A helical surface that mixes greasy side chains with charged ones sets a binder two tasks at once: to cover the nonpolar parts, and to leave the neighbouring charges either paired or in water. Such was the site on this target, a DUF4142 domain-containing protein from Methylobacterium.

Target sequence: MTPRLCCSFSFWPLTRCVLGVSPLLICATPPASFAQPAQLAAKDGSTKALDAATFIRLAHSSAAVQARAAELAATRDTRSEAKVYAHRMVEFRREQLSRLEAAARDEKVDIPKQLEMEHRAIFENLEPLDHLELTRRYAEFQVQALEQEIEIYDRAAKAADERMRRLAAEISPDLRRYLDEARAIQIASRP

The starting design was a 63-residue minibinder with two helices: PPLTIATAYALLQSLFLRDSRDADRADRRGRGRDGRSRRRRRRRWRRAFKRLFDLLIELAASQ

This is the structural model for those sequences.
Amino acid sequence: MTPRLCCSFSFWPLTRCVLGVSPLLICATPPASFAQPAQLAAKDGSTKALDAATFIRLAHSSAAVQARAAELAATRDTRSEAKVYAHRMVEFRREQLSRLEAAARDEKVDIPKQLEMEHRAIFENLEPLDHLELTRRYAEFQVQALEQEIEIYDRAAKAADERMRRLAAEISPDLRRYLDEARAIQIASRP
Amino acid sequence: PPLTIATAYALLQSLFLRDSRDADRADRRGRGRDGRSRRRRRRRWRRAFKRLFDLLIELAASQ
């Protein structure tokens, strides 16, 4: 039922039989002389948080694209796994958009209308595809988009704005779950 | 009017879908005849789009 990722080592004395696990954790701490230049560079170039307006606009634009893509995949003659996924994605994106729009109102962020025109260019690459090609491109697009969305929400999770952190904490787990499902569909759709 | 970050992101997504079609066409013609060659090309392609996205997000964070 529930997997126990850490179940293999805590009940053994000395935990020497978990050498494949414990030594890997120790090996993740390289000598200070080798890590110092790279760690200083990474620390100095540490990931900046997105401000609330930028995050909301990016997240809303992405969710709007994905809602429309899911509507397309759900209503066309895509393969059944992709169609079931797409129906669930439509509902998820509807809820996500509602929450982002509420956050936009609370933060007084304007969501530009012109983004719908740029979104049209995306759908010109999907709409003319036949059922099998659409399934493959939809799944591939899902994997790419969800990976990028997770990175956007990871920056929101570190933001100073508590509303953005809460929104990211609530949404990011669902994005990760859908990413796993999208990867499975992508593998199943290969020729 | 100047490009917004969200506009640039939408254009990146459009480019991804177009390049995916081109890679698929090449695969069907047998250009990636073994799984190792196809897997290497796909990794390079994904890394390139990740780099573009990372640059976009860093630009967004510096505004």

Nothing here was measured: the structures were predicted, and every effect on binding came from how a model scored the interface.

The binder's first helix ran past the target's Leu58, Ile122 and Phe141, while its second faced the target's Glu151, Ile152 and Arg155. In each round, a script made one or two swaps in the parent, the best binder so far.

Round 1 tried Ala61Glu, which was predicted to be neutral. Near the end of the second helix, alanine had rested against the target's Lys48. Glutamate reached the target's Ala49 and Leu50 and formed a salt bridge with its Arg155, but the binder's Glu58 lost its own bridge to that arginine. One ion pair had apparently just replaced another, and the parent stayed.

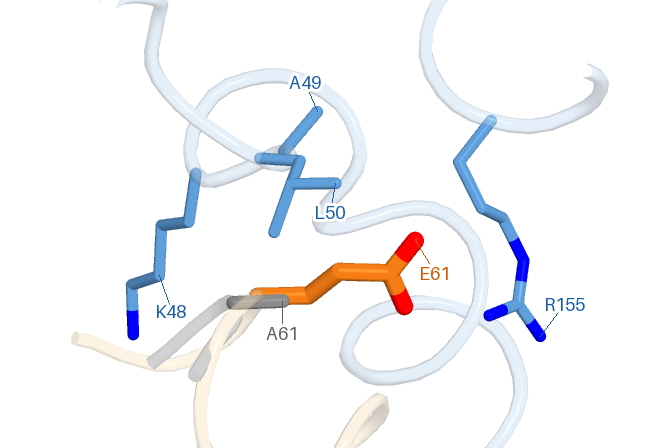
Ala61Glu, with the old side chain gray, the new one orange, and the target's Lys48, Ala49, Leu50 and Arg155 blue. Only one of the repeated predictions is pictured each time, with dashes for its possible hydrogen bonds; the text goes by what most predictions agree on, which may be fewer bonds.

Gln13Asn, in round 2, also left computed binding about level and was not kept. In the first helix, glutamine had lain against the target's Ile122 and Phe141. Asparagine, one carbon shorter, kept Phe141 and exchanged Ile122 for a hydrogen bond to the target's Glu118. Nearby gains and losses seemed to cancel.

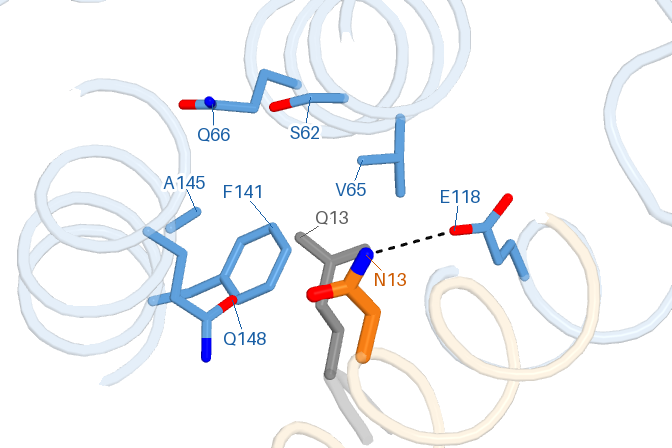
Gln13Asn among target residues including Glu118, Phe141 and Gln148.

Round 3 combined Tyr9Ser with Arg46Leu and scored below the parent. The tyrosine, in the first helix, had covered the target's Leu58, Gln148 and Ile152 and hydrogen-bonded to Gln148; serine only grazed Leu58. Position 46, in the second helix, went from no steady contact to brushing the target's Glu140. Losing the ring was the likelier cost, although the swaps were not tested apart.

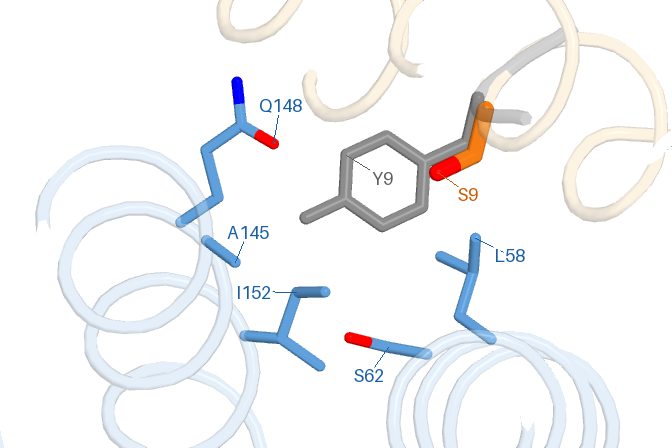
Tyr9Ser with the target's Leu58, Ser62, Gln148 and Ile152.

With Tyr9Gly and Ala61Leu in round 4, the predicted effect was strongly negative. The model could not place the binder with confidence, so there were no new contacts to read. Glycine removes the side chain and tends to loosen a helix, which may have mattered, but a bulkier residue beside the target's Lys48 could have contributed too.

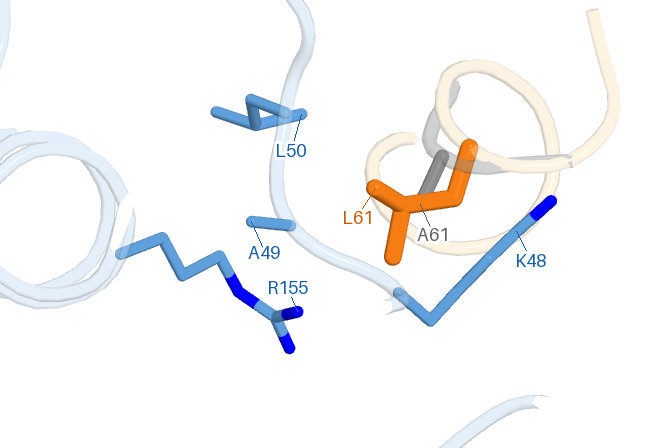
Ala61Leu near the target's Lys48, Ala49, Leu50 and Arg155.

Round 5 made the single swap Ala10Leu, and computed binding went up. From the first helix, alanine had touched only the target's Glu118. Leucine reached the target's Val65, Leu115, His119 and Ile122 as well, suggesting that it filled a largely nonpolar hollow that a methyl group had left open. The binder shifted: its Tyr9 now hydrogen-bonded to the target's Ser62, and its Gln13 took over the bond to the target's Gln148. This design became the parent.

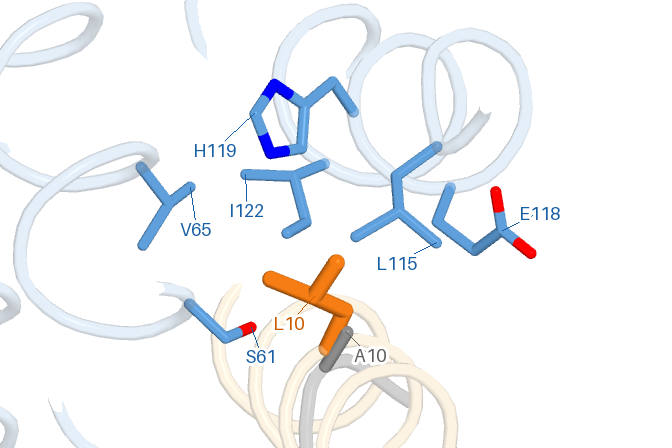
Ala10Leu with the target's Val65, Leu115, Glu118, His119 and Ile122.

Under Tyr9Arg and Arg28Ala, in round 6, the modelled interface deteriorated sharply, and no reliable binding position emerged. In the parent, Tyr9 had lain against the target's Leu58, Ser61 and Ser62, and Arg28, farther along the same helix, had paired with the target's Glu133. Putting a charge where the ring had been and removing that salt bridge were both plausible costs.

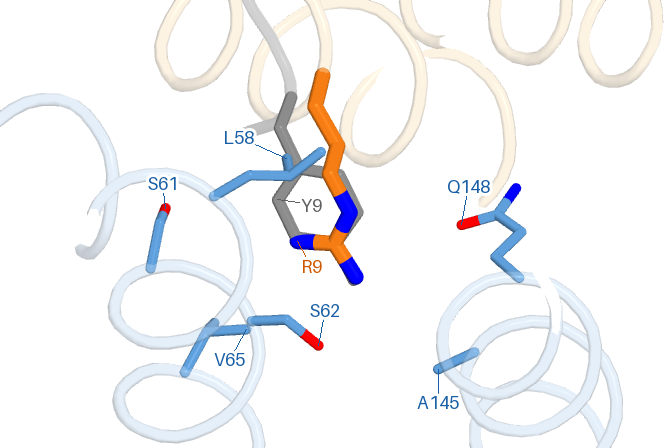
Tyr9Arg laid onto the parent's pose, near the target's Leu58, Ser61 and Ser62.

Ala26Glu was predicted to be neutral in round 7 and was not adopted. Neither residue at this first-helix position made steady contact with the target, so the new charge presumably sat in water.

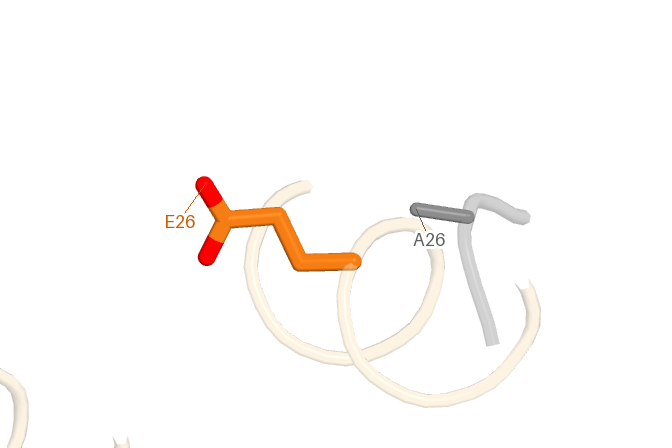
Ala26Glu, with no target residue close enough to draw.

Round 8 paired Ala26Glu with Ile57Leu, and the result scored above the parent. Glu26 again had no partner. In the second helix, leucine lay against the target's Arg155 as isoleucine had, and the binder's Ser20 gained packing against the target's Arg137. Since Ala26Glu alone had made no difference, the leucine was probably responsible. It suits a helix better than the beta-branched isoleucine, though the contacts explained little. Both swaps were carried forward.

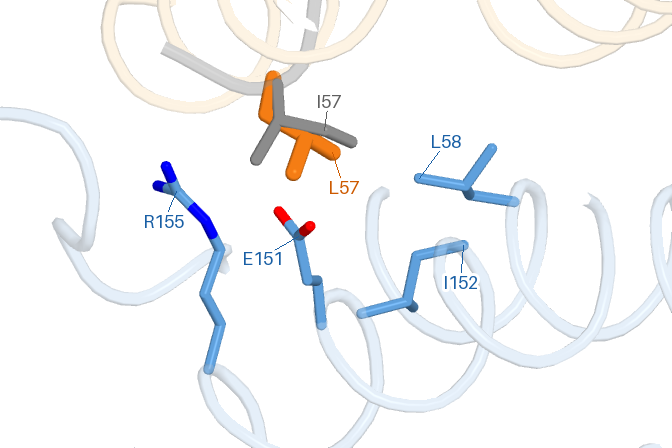
Ile57Leu beside the target's Leu58, Glu151, Ile152 and Arg155.

Leu3Val with Phe53Asn, in round 9, was predicted to be deleterious. Position 3, in the binder's opening loop, had no steady contact either way. Phenylalanine had spread from the second helix across the target's Gln148, Glu151 and Ile152, whereas asparagine kept only Gln148. The binder's Tyr9 moved toward Gln148 and Ile152 and lost its bond to the target's Ser62. A small amide was probably a poor substitute for the ring, though it was not tested alone.

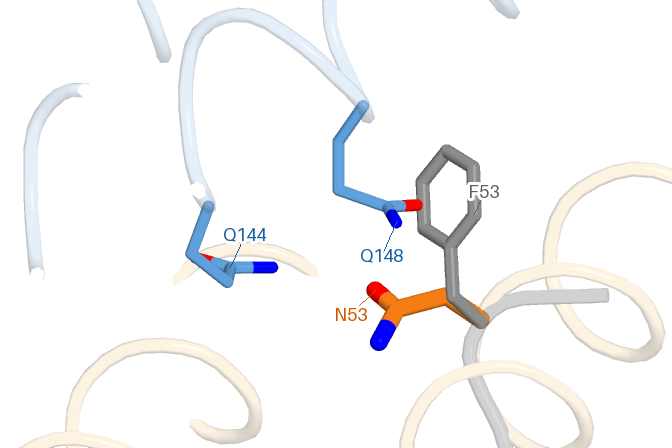
Phe53Asn, with the old binder laid onto the new pose, near the target's Gln144 and Gln148.

Computed binding went down in round 10, with Asp24Asn and Gln63Arg. The aspartate, in the first helix, had formed a salt bridge with the target's Arg137; the uncharged asparagine merely lay against the target's Glu133. At the binder's tail, arginine skimmed the target's Thr54 just as glutamine had. The lost ion pair was the more evident explanation, without being isolated.

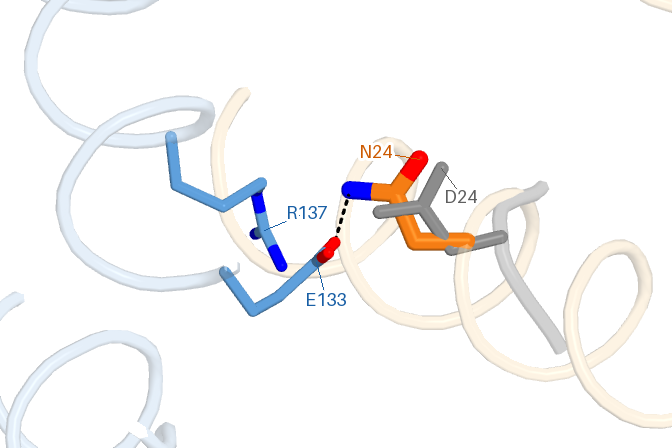
Asp24Asn with the target's Glu133 and Arg137.

Round 11 introduced Arg18Asn and Glu58Gly, and the design scored far below the parent. In the first helix, Arg18 had only brushed the target's Asn125, and its replacement hydrogen-bonded to the target's Arg4. Glycine gave up the salt bridge from Glu58 to the target's Arg155. Unlike in round 1, no substitute bridge appeared, and glycine may also have weakened the second helix. The share owed to each swap remained unknown.

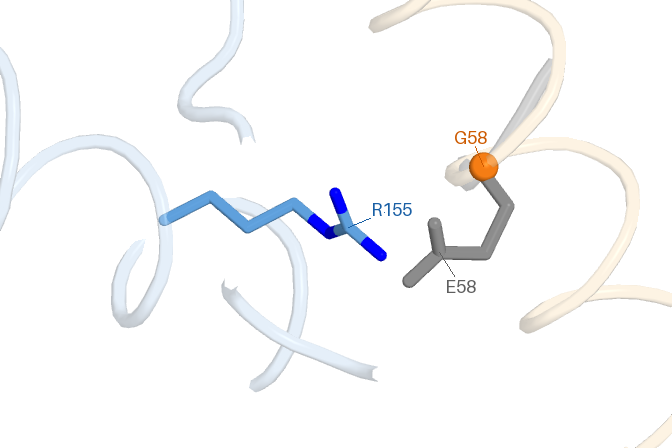
Glu58Gly, with the old binder laid onto the new pose, beside the target's Arg155.

For Leu15Tyr, in round 12, the predicted effect was negative. Neither side chain at this first-helix position held a steady target contact, yet the binder moved. Its Ala6 and Tyr9 lost contact with the target's Ser61, and its Leu10 left the target's His119. The contacts did not reveal why, but a swap outside the interface had evidently disturbed the modelled fit.

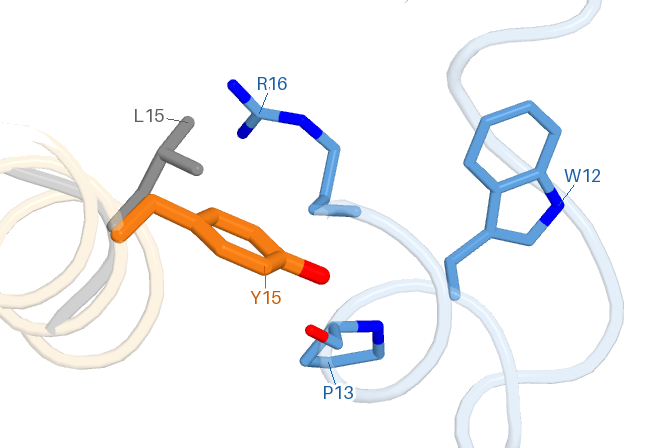
Leu15Tyr, with the old binder laid onto the new pose, near the target's Trp12, Pro13 and Arg16.

Round 13 brought Phe53Tyr and Leu56Arg, which together were predicted to be strongly deleterious. No dependable complex was obtained. Both positions lay in the second helix, where Phe53 had covered the target's Ile152 and its neighbours, and Leu56 had touched the target's Leu58. Burying a hydroxyl or a charge costs hydration, so either swap could have been at fault.

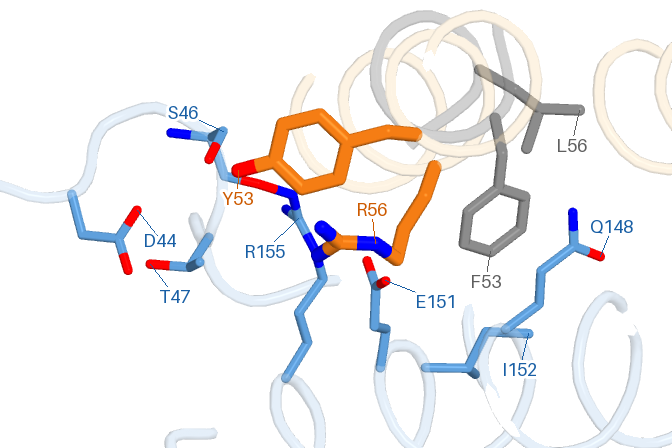
Phe53Tyr and Leu56Arg laid onto the parent's pose, near target residues including Gln148, Glu151, Ile152 and Arg155.

With Ala6Pro and Arg25Glu in round 14, the modelled interface improved. Alanine's backbone had hydrogen-bonded to the target's Ser61; proline packed against the target's Arg57 instead. Proline is often tolerated in a helix's first turn and may have stiffened this one. Position 25 had no steady contact before or after, but the swap reduced the positive charge of a very arginine-rich binder. Either could have helped, and both entered the parent.

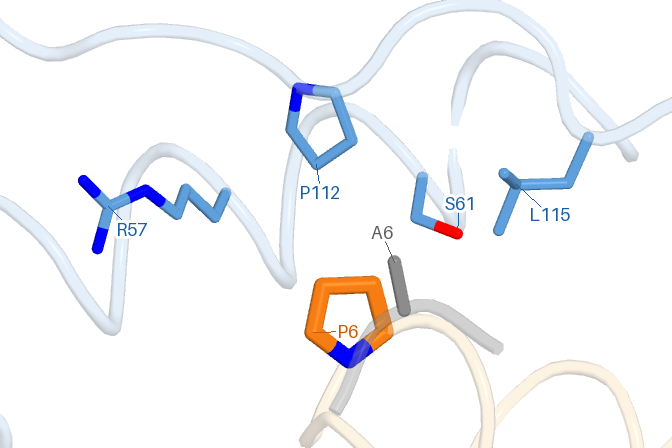
Ala6Pro with the target's Arg57, Ser61, Pro112 and Leu115.

Leu12Ile and Arg39Glu left computed binding essentially unchanged in round 15 and were set aside. Neither original residue had held a steady target contact. Isoleucine, in the first helix, just reached the target's Gln148, while Glu39, in the second, found no partner. The binder's Phe49 lost touch with the target's Gln144 at no apparent cost.

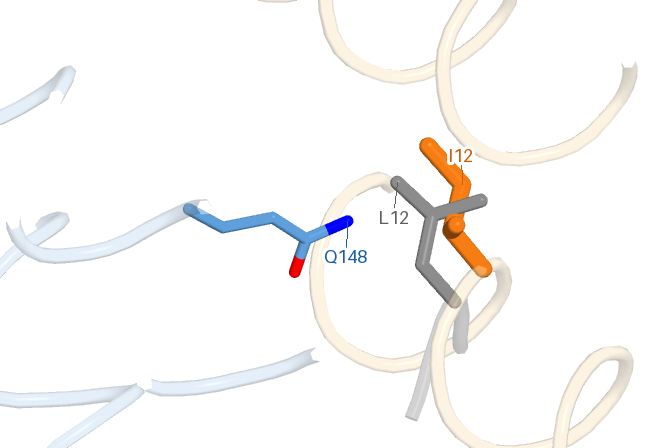
Leu12Ile beside the target's Gln148.

Round 16 returned to Gln13Asn, which again scored about level and was not retained. By now glutamine hydrogen-bonded to the target's Gln144 and Gln148. Asparagine lost those bonds but kept the packing on the target's Ile122 and Phe141, while the binder's Thr7 gained a bond to the target's Glu118. Here and in round 2, the position seemed to accept either amide.

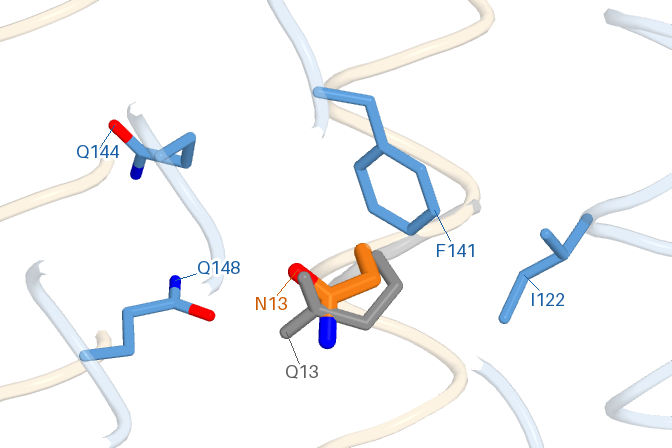
Gln13Asn with the target's Ile122, Phe141, Gln144 and Gln148.

Thr7Gln with Ser20Met, both in the first helix, was predicted to be neutral in round 17, so the parent stood. Glutamine kept threonine's packing on the target's Glu118 and added a hydrogen bond. Methionine lay against the target's Arg137 and Glu140 but lost the hydrogen bonds that serine had made with them. The gains and losses may have balanced.

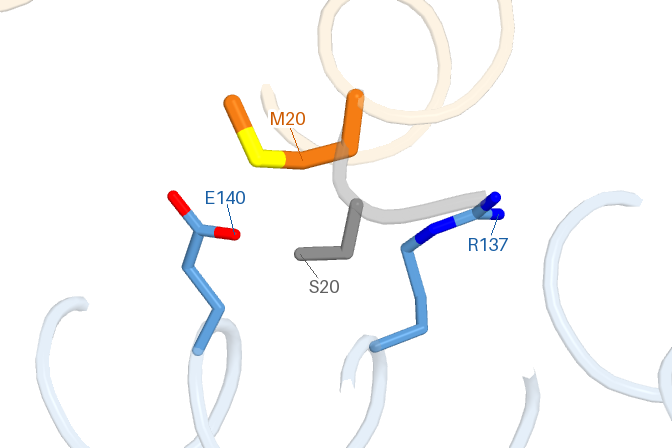
Ser20Met beside the target's Arg137 and Glu140.

The best design overall was the parent from round 14, carrying Ala6Pro, Ala10Leu, Arg25Glu, Ala26Glu and Ile57Leu. It scored far above the start, and its interface was predicted with confidence.

Final sequence: PPLTIPTAYLLLQSLFLRDSRDADEEDRRGRGRDGRSRRRRRRRWRRAFKRLFDLLLELAASQ

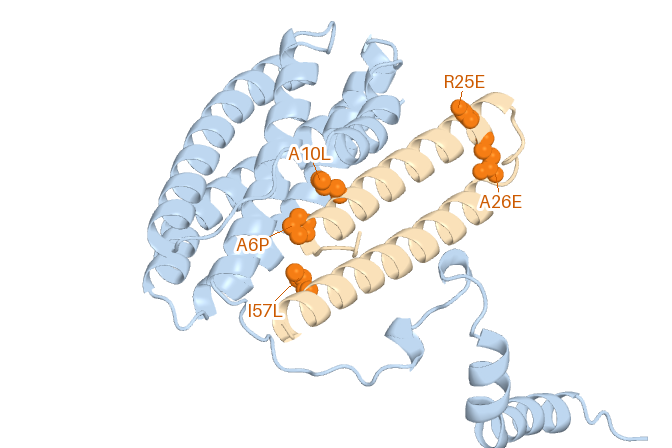
The final complex, with the target pale blue, the binder pale orange, and side chains that differ from the start as orange spheres.

The predictions favored a nonpolar centre bordered by paired charges. The clearest evidence was for leucine at binder position 10, reaching the target's Val65, Leu115 and Ile122. They also favored keeping Tyr9 against the target's Leu58 and Ser62, and Phe53 against its Ile152, although these rings were only ever replaced alongside another swap. The binder's Phe16 and Leu17 covered the target's Phe141 but were never varied, and position 13 took either glutamine or asparagine. Leucine appeared preferable at binder position 57, and proline at position 6 was favored together with Glu25.

Around that centre, the preferred designs offered acids to the target's Arg137 and Arg155, through Asp24 and Glu58, and bases to its Glu133, Glu140 and Glu151, through Arg28, Arg42 and Lys50. With the same caution about paired swaps, the predictions argued against small or charged replacements for Tyr9, more polar residues at binder positions 53 and 56, glycine within the helices, and removing a salt bridge without supplying another. They also disfavored tyrosine at binder position 15, even though it made no steady contact with the target.